# Side-chain chemistry at a minibinder interface with an MmcQ/YjbR family protein

The site considered here, on the MmcQ/YjbR family DNA-binding protein of Clostridioides mangenotii, posed a mixed chemical problem. Lysines, whose charges are costly to bury, lay among aromatic rings and polar loops, and a 63-residue helical minibinder had to accommodate them all. The structures and binding effects described here were computed, not measured.

Target sequence: MIEKYNWITEKANSLKGSNITFKEEWDAHVFKIADKMYAFIGHDNEGRDILNIKGLPEANEELRTFYKSIIPGYYSNKVHWNSILLANDDAPENNVVLDLLQESYELVFSKLTKKVRAEIEVK

Starting binder sequence: MDEEFEKIMSELHPVFDENAELQEFSVVVYMQFDEDGGMSPEVRKLLRELQRRVRRYVERKNQ

Backbone model:
């Protein structure tokens, strides 16, 4: 499953301080910076491939009006998280997905302490 | 959509931004809610434990 989304995991691995771990109990790959989750790839309750990403509430709502494949986040707060149905015919173009992934990373990064952010930026 | 469940989880959400372990436990609670299709006895048990851990985190942070 994760191999068909290498273009996502390669982007995530390029972000400073980002790491990906597999959580067997969730059957999901979790994307973290400084132990904080900024995304994950897994499945919804129907087995559909999802990418969960964090965003600002107003931006999340706007995205859902543009893309049928973007829905309120599974397994997460529905105001702050969206799910992208990656295998849907109407899924966003890859570059849009990668931009949203980076925006989620930046949002979580911005809420880290000054010390932690400085440590990540040196790497 | 279970309004009680979503209300409780929304009230706890700011803590999940601060504490990675509580954030991950919240995913477990959400997954159980989805699997059971609502506020089952198991979901209620997990939710009470999540709330207990959040209270202890907040109390320790304020000491």
């Amino acid at each position: 499953m994760i191999e068909k989304y290498n273009w996502i995991t390669e982007k995530a691995n390029s972000l400073k301080g980002s790491n990906i771990t597999f959580k067997e109990e969730w059957d999901a790959h979790v994307f973290k910076i400084a132990d904080k989750m900024y995304a994950f790839i897994g499945h919804d309750n129907e087995g559909r491939d999802i990418l969960n990403i964090k965003g600002l509430p107003e931006a999340n709502e706007e995205l859902r009006t543009f893309y049928k494949s973007i829905i309120p986040g599974y397994y997460s707060n529905k105001v702050h998280w969206n799910s992208i149905l990656l295998a849907n015919d109407d899924a966003p173009e890859n570059n849009v997905v990668l931009d949203l992934l980076q925006e989620s990373y930046e949002l979580v990064f911005s809420k880290l302490t000054k010390k932690v952010r400085a440590e990540i930026e040196v790497k | 959509m279970d309004e009680e469940f979503e209300k409780i989880m929304s009230e706890l959400h700011p803590v999940f931004d601060e504490n990675a372990e509580l954030q991950e436990f919240s995913v477990v609670v959400y997954m159980q809610f989805d699997e059971d299709g609502g506020m089952s006895p198991e979901v209620r048990k997990l939710l009470r434990e999540l709330q207990r851990r959040v209270r202890r985190y907040v109390e320790r942070k304020n000491q």

Initially, binder helix 1 set His13 against target Asn77 and His80, and Asp17 against target Lys54 and Lys111. Helix 2 ran past target Lys36, Met37, Trp26 and Tyr75. Each candidate was compared with the parent, the best design at that point, and its substitutions were kept only where stated.

(1) The substitutions A20D and M31K, both in helix 2, made binding far less likely, by the model. Binder Ala20 had rested against target Asp35 and Lys36, and binder Met31 against target Trp26 and Tyr75. No reliable complex was predicted, so the new contacts were unknown. Repulsion from target Asp35 and a charge forced among aromatic rings were both plausible causes, but they could not be separated.

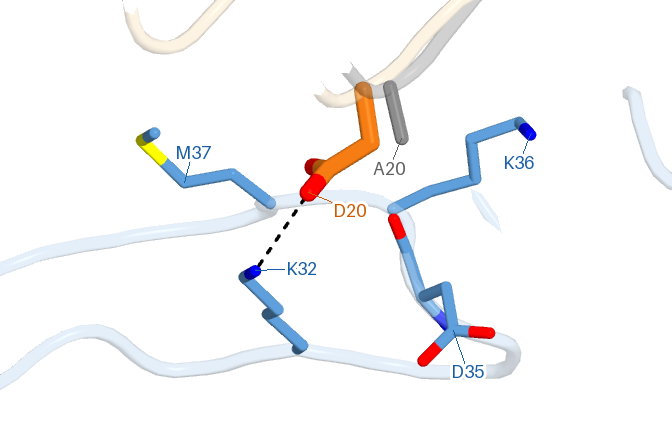
A20D beside target Lys32, Asp35, Lys36 and Met37, with the old side chain gray, the new one orange and target residues blue. Dashes in these pictures mark polar contacts in a single prediction; the text goes by what most predictions agree on, which may be fewer bonds.

(2) With D34V in helix 2, the candidate was more likely to bind, by the model. Binder Asp34 had touched only target Tyr75, whereas valine also reached target Asn45 and Tyr74. Binder Val28 gained contact with target Trp26 as well. A nonpolar side chain probably suited the tyrosine-rich loop better than a carboxylate, which prefers to stay hydrated. This candidate became the parent.

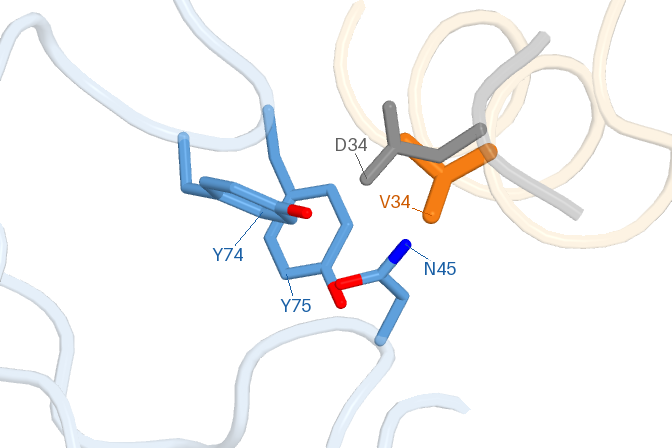
D34V with target Asn45, Tyr74 and Tyr75.

(3) V28T, in helix 2, left the predicted likelihood of binding about the same. Threonine resembles valine in shape, and it exchanged packing against target Trp26 for a hydrogen bond to that residue. The backbone of binder Glu18 gained a hydrogen bond to target Lys36, while binder Tyr30 lost its bond to the backbone of target Asn77. These changes may have balanced out.

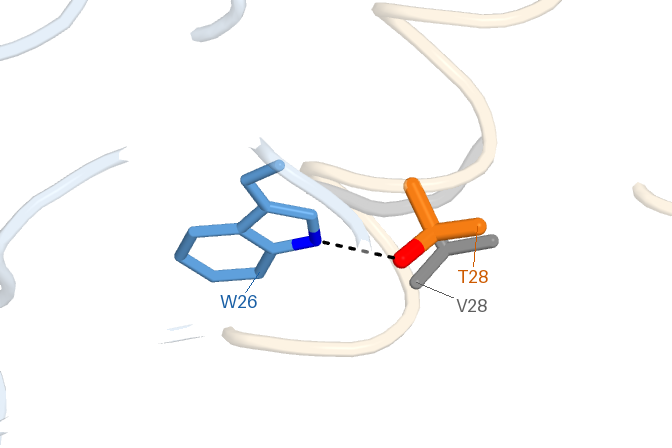
V28T with target Trp26.

(4) A candidate carrying V27F and Y30N in helix 2 was far less likely to bind, by the model. Binder Val27 had contacted target Trp26, and phenylalanine extended this to target Met37, Phe40, Tyr75, Ser76 and Trp81. Binder Asn30 stayed against target Tyr75 and Ser76 but lacked tyrosine's hydrogen bonds to the target backbone at Ser76 and Asn77. The phenyl ring's wider contact may have reflected crowding rather than a good fit.

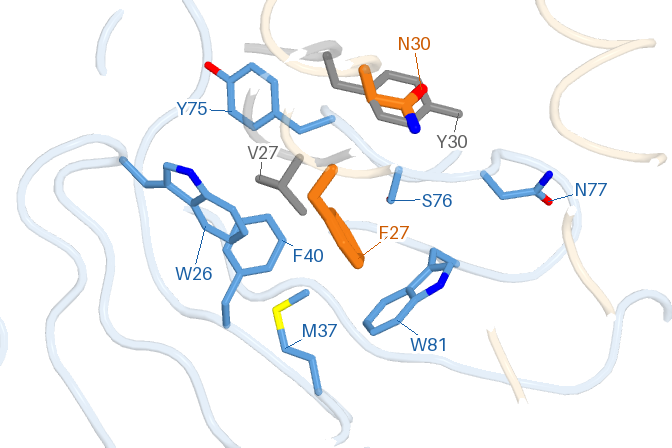
V27F and Y30N amid target Trp26, Met37, Phe40, Tyr75, Ser76, Asn77 and Trp81.

(5) Y30N alone lowered the modelled likelihood of binding. Asparagine touched target Tyr75 and hydrogen-bonded to its backbone, but gave up tyrosine's contacts with target Ser76 and Asn77. The shorter side chain presumably covered this loop less well. Because the loss was smaller than in candidate 4, V27F appeared to have added a penalty there.

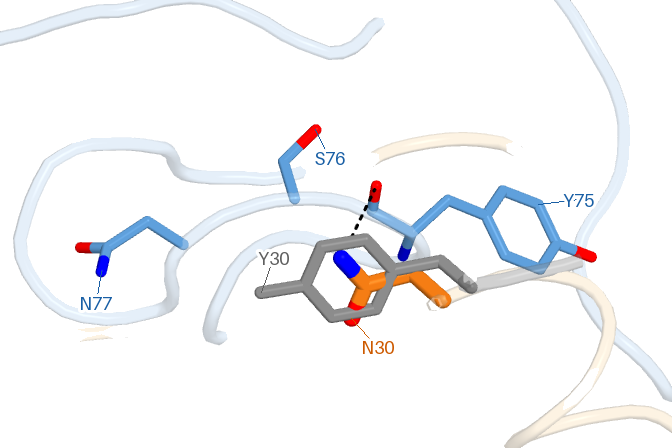
Y30N with target Tyr75, Ser76 and Asn77.

(6) Combining V27M with V28M made the design far less likely to bind in the prediction. Binder Met27 reached beyond target Trp26 to Met37 and Phe40, but binder Met28 only grazed the Trp26 against which valine had packed. Binder Val34 also lost target Tyr74. The longer, flexible side chains may have unseated helix 2, although neither could be blamed individually.

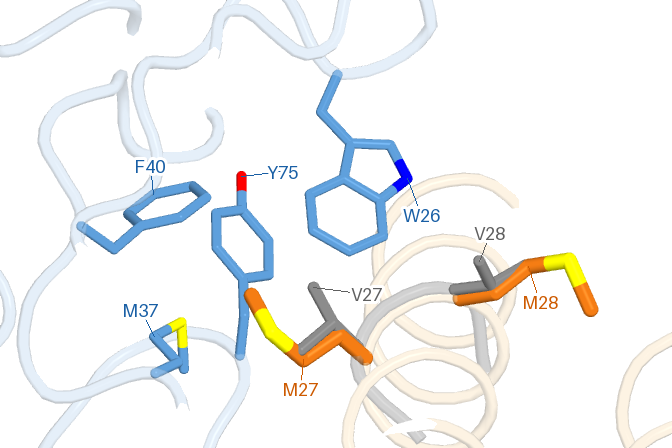
V27M and V28M with target Trp26, Met37, Phe40 and Tyr75.

(7) The helix 2 substitutions Q23E and Q32E raised the predicted likelihood of binding. Binder Gln23 had hydrogen-bonded to the backbone of target Met37. Glutamate instead formed salt bridges with target Lys36 and Lys54, while still lying against Met37. Elsewhere, the backbone of binder Phe16 bonded to target Lys36, binder Glu24 gained target Met37, and binder Asp17 lost its bridge to target Lys54. Position 32 made no lasting contact in either form, so charge pairing at 23 was the likelier explanation, though it was not isolated. Both substitutions were carried forward.

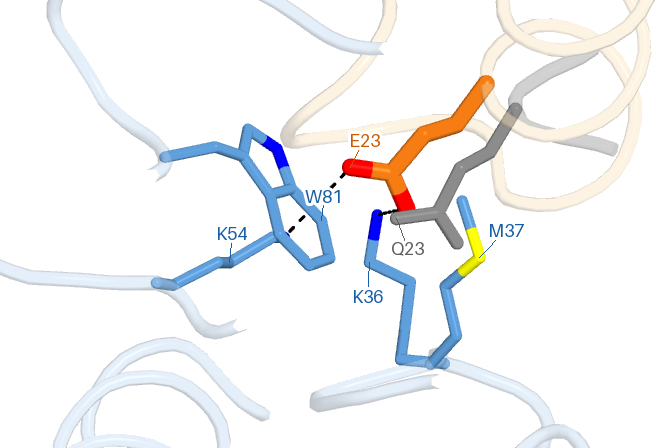
Q23E with target Lys36, Met37, Lys54 and Trp81.

(8) After V29I, the candidate was about as likely to bind as the parent, by the model. Neither valine nor isoleucine at this helix 2 position engaged the target consistently, so the extra carbon probably had little to act on.

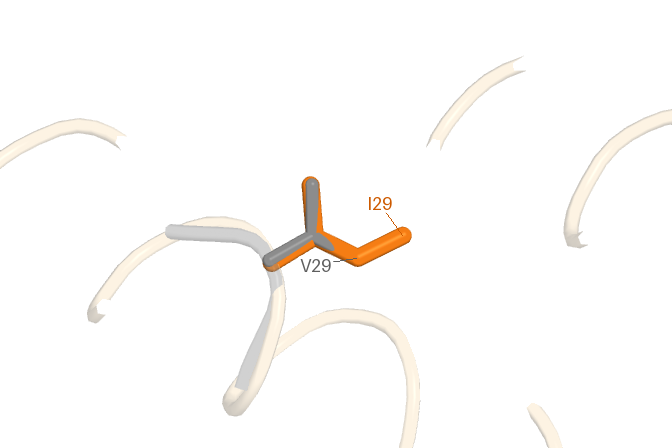
V29I, with no target residue near enough to be drawn.

(9) M31L made binding less likely in the model. Like methionine, binder Leu31 lay against target Trp26 and Tyr75, so the contacts did not explain the loss. Unbranched methionine may simply have conformed to these rings more closely than the forked leucine.

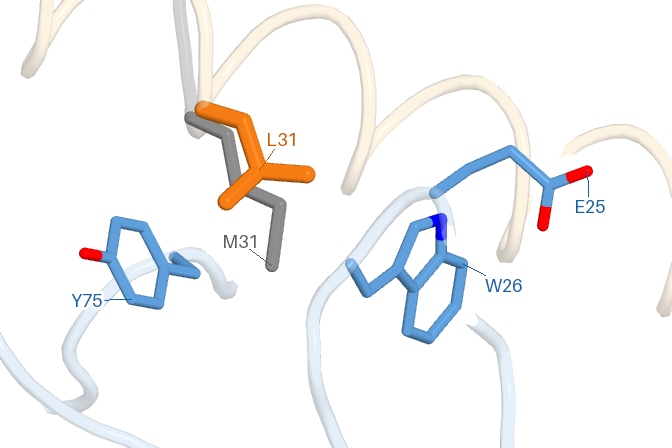
M31L with target Glu25, Trp26 and Tyr75.

(10) Pairing V28R with M31L also gave a candidate less likely to bind, by the model. Binder Val28 only brushed target Trp26 in this parent, as did arginine, and binder Leu31 again met target Trp26 and Tyr75. The result resembled that of M31L alone, suggesting that arginine made little difference.

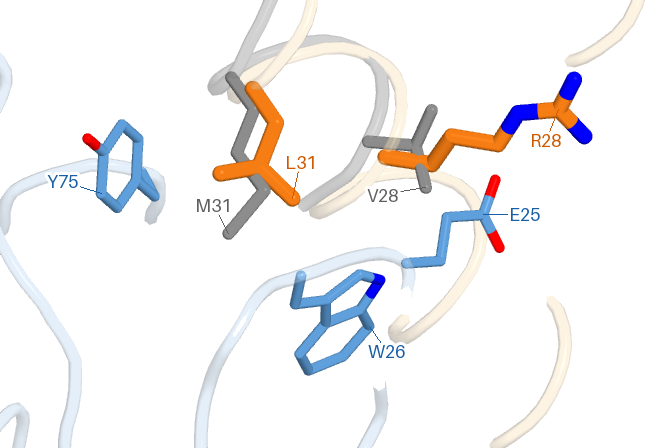
M31L and V28R with target Glu25, Trp26 and Tyr75.

(11) With M9R and F16Y in helix 1, the predicted likelihood of binding fell sharply. Binder Met9 had made only glancing contact with target Asn77, and binder Phe16 had bonded to target Lys36 through its backbone. The candidate could not be placed on the target with confidence, leaving the cause unresolved. Arginine might have been repelled by the lysine-rich surface, or the added hydroxyl might have disturbed the binder's own packing.

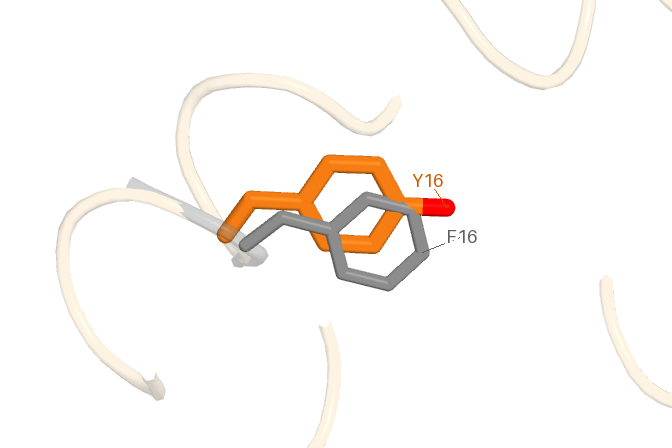
F16Y, with no target residue close enough to appear.

(12) D17E together with V28T made the design more likely to bind, by the model. Binder Glu17 kept aspartate's salt bridge to target Lys111 and, through its backbone, made a hydrogen bond to target Lys36 that this parent lacked. Binder Thr28 turned a marginal contact with target Trp26 into a hydrogen bond, and binder Tyr30 regained its bond to the backbone of target Ser76. V28T had been neutral earlier, which pointed to glutamate's longer reach, but the parent had since changed and a joint effect remained possible. This candidate became the parent.

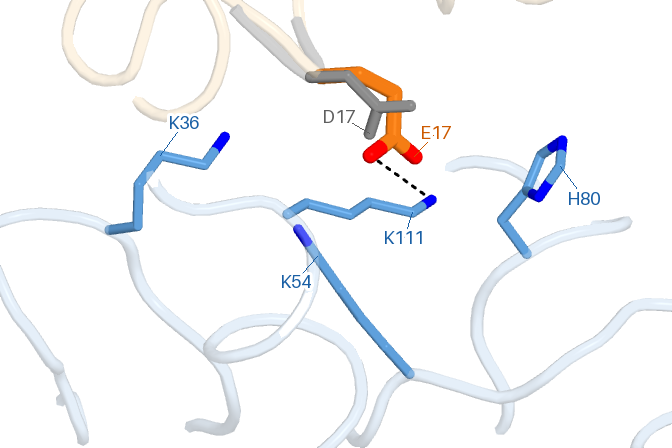
D17E with target Lys36, Lys54, His80 and Lys111.

(13) The combination of A20W and Y30Q reduced the computed likelihood of binding. Binder Trp20 touched target Asp35 in addition to alanine's partner, Lys36. Binder Gln30 retained the packing against target Tyr75 and Ser76 and the hydrogen bond to the Ser76 backbone. The contacts thus gave no clear explanation, and either bulk at 20 or loss of the ring at 30 could have been responsible.

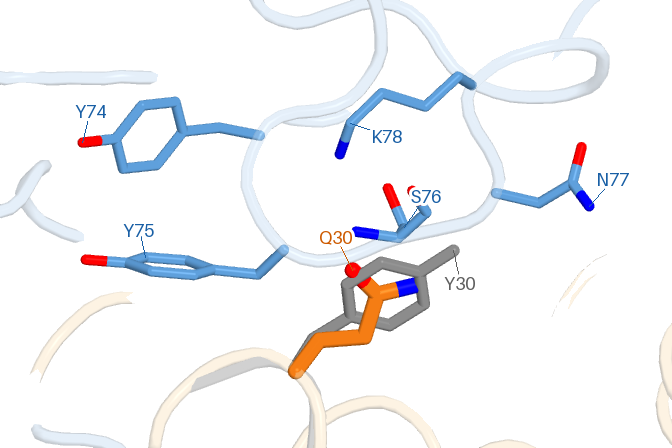
Y30Q with target Tyr74, Tyr75, Ser76, Asn77 and Lys78.

(14) H13G, in helix 1, made no appreciable difference to the modelled likelihood of binding. Histidine had rested on target Asn77 and His80, whereas glycine scarcely reached Asn77. Binder Glu17 gained a salt bridge to target Lys54 and contact with His80, and binder Glu23 hydrogen-bonded to target Trp81. Against this, binder Glu17 lost its backbone bond to target Lys36, and binder Glu24 its bridge to target Lys23. The rearrangement may have compensated for the missing ring.

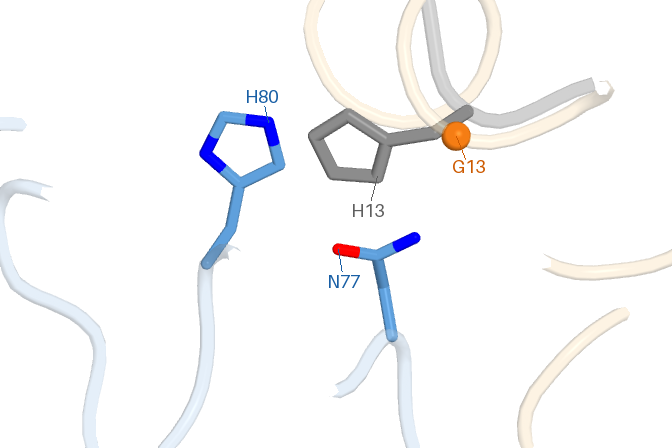
H13G with target Asn77 and His80.

(15) The candidate bearing V27L and T28M was far less likely to bind, by the model. Binder Leu27 added target Met37 and Ser76 to valine's partners, Trp26 and Phe40, while binder Met28 forfeited the hydrogen bond to target Trp26. Binder Tyr30 gained contact with target Asn77 but lost its bond to the Ser76 backbone, and binder Val34 lost target Asn45. As in candidate 6, enlarging both positions seemed to disturb contacts farther along the helix.

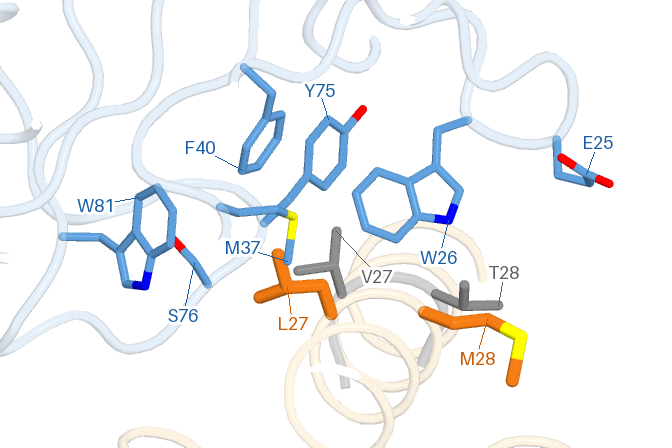
V27L and T28M among target Trp26, Met37, Phe40, Tyr75, Ser76 and Trp81.

(16) Y30E left the design less likely to bind in the prediction. Glutamate still touched target Tyr75 but neither packed against target Ser76 nor bonded to its backbone. Binder Val27 also lost target Phe40, and binder Val34 lost target Tyr74. Negative charge evidently did not help everywhere, and this loop appeared to prefer a broad aromatic side chain.

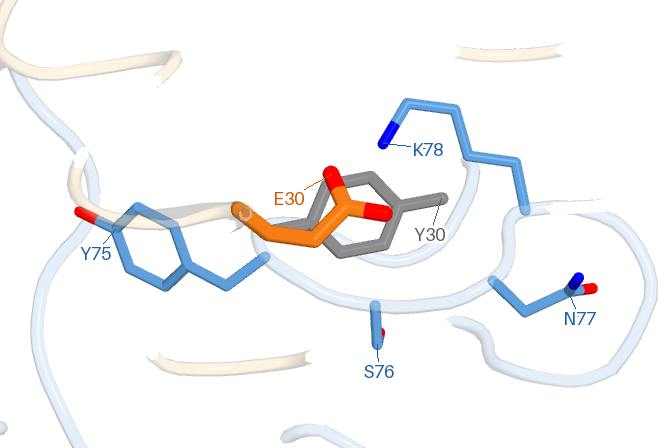
Y30E with target Tyr75, Ser76, Asn77 and Lys78.

(17) Introducing E6W in helix 1 and E24Q in helix 2 made binding far less likely, by the model. Binder Trp6 stayed against target Lys78 but could not keep glutamate's salt bridge to it. Binder Gln24 still lay on target Trp26 and Met37, but the bridges to target Lys23 and Lys32 gave way to a hydrogen bond with Lys32. Lost charge pairing was the probable cause, with each position's share unknown.

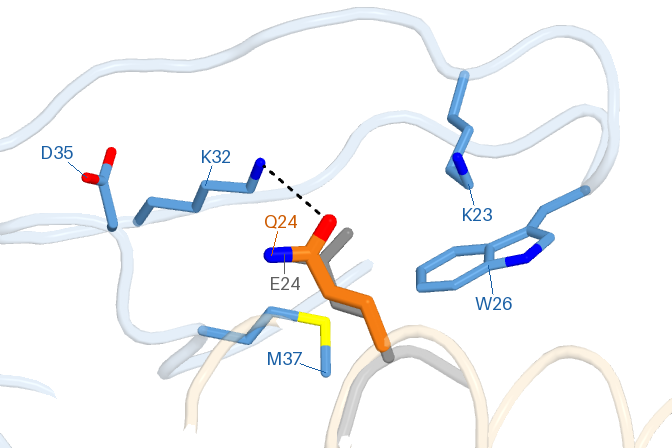
E24Q with target Lys23, Trp26, Lys32, Asp35 and Met37.

(18) V27W with M31F greatly lowered the predicted likelihood of binding. Binder Trp27 spread beyond target Trp26 and Phe40 to Met37, Ser76 and Trp81, and binder Phe31 added target Phe40 to methionine's contacts. Binder Glu17 gained a bridge to target Lys54 as binder Glu23 lost its own. Binder Phe16 and Ala20 both lost target Lys36, with Ala20 meeting target Asp35 instead. The large rings, whose effects were not separated, probably shifted the binder out of its earlier position.

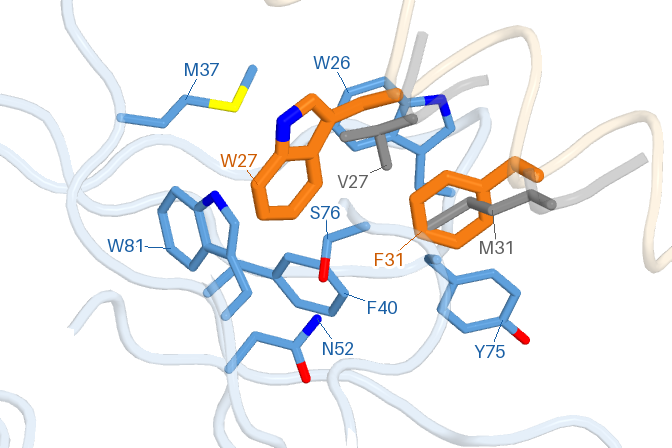
V27W and M31F among target Trp26, Met37, Phe40, Tyr75, Ser76 and Trp81.

The best design overall was candidate 12, which carried D17E, Q23E, V28T, Q32E and D34V. By the model, it was far more likely to bind than the starting design, and its interface was predicted with confidence.

Final binder sequence: MDEEFEKIMSELHPVFEENAELEEFSVTVYMEFVEDGGMSPEVRKLLRELQRRVRRYVERKNQ

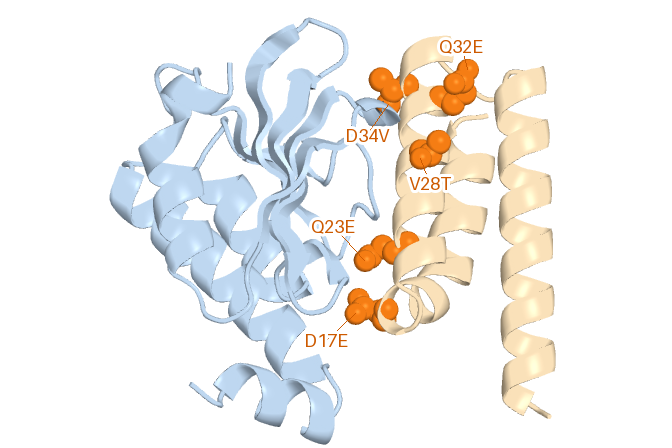
The final complex, with the target pale blue, the binder pale orange and the side chains that differ from the start shown as orange spheres.

Taken together, the predictions favored acidic side chains placed directly opposite the target's lysines: binder Glu6 with target Lys78, Glu17 with Lys111, Glu23 with Lys36 and Lys54, and Glu24 with Lys23 and Lys32. Against the target's aromatic surface and adjoining loop, they favored closely fitted residues on helix 2. These were compact Val27, aromatic Tyr30 with its hydrogen bond to the target backbone, flexible Met31, and nonpolar Val34 in place of aspartate. Binder position 28 accepted valine or threonine, and positions 13 and 29 tolerated the substitutions tried.

The predictions disfavored asparagine or glutamate at binder position 30 and leucine at 31. On the less certain evidence of paired substitutions, they also argued against enlarging Val27, putting methionine at 28, replacing the small Ala20, neutralizing Glu6 and Glu24, or combining M9R with F16Y. In the model, this target rewarded well-placed charge and a close fit more than additional bulk.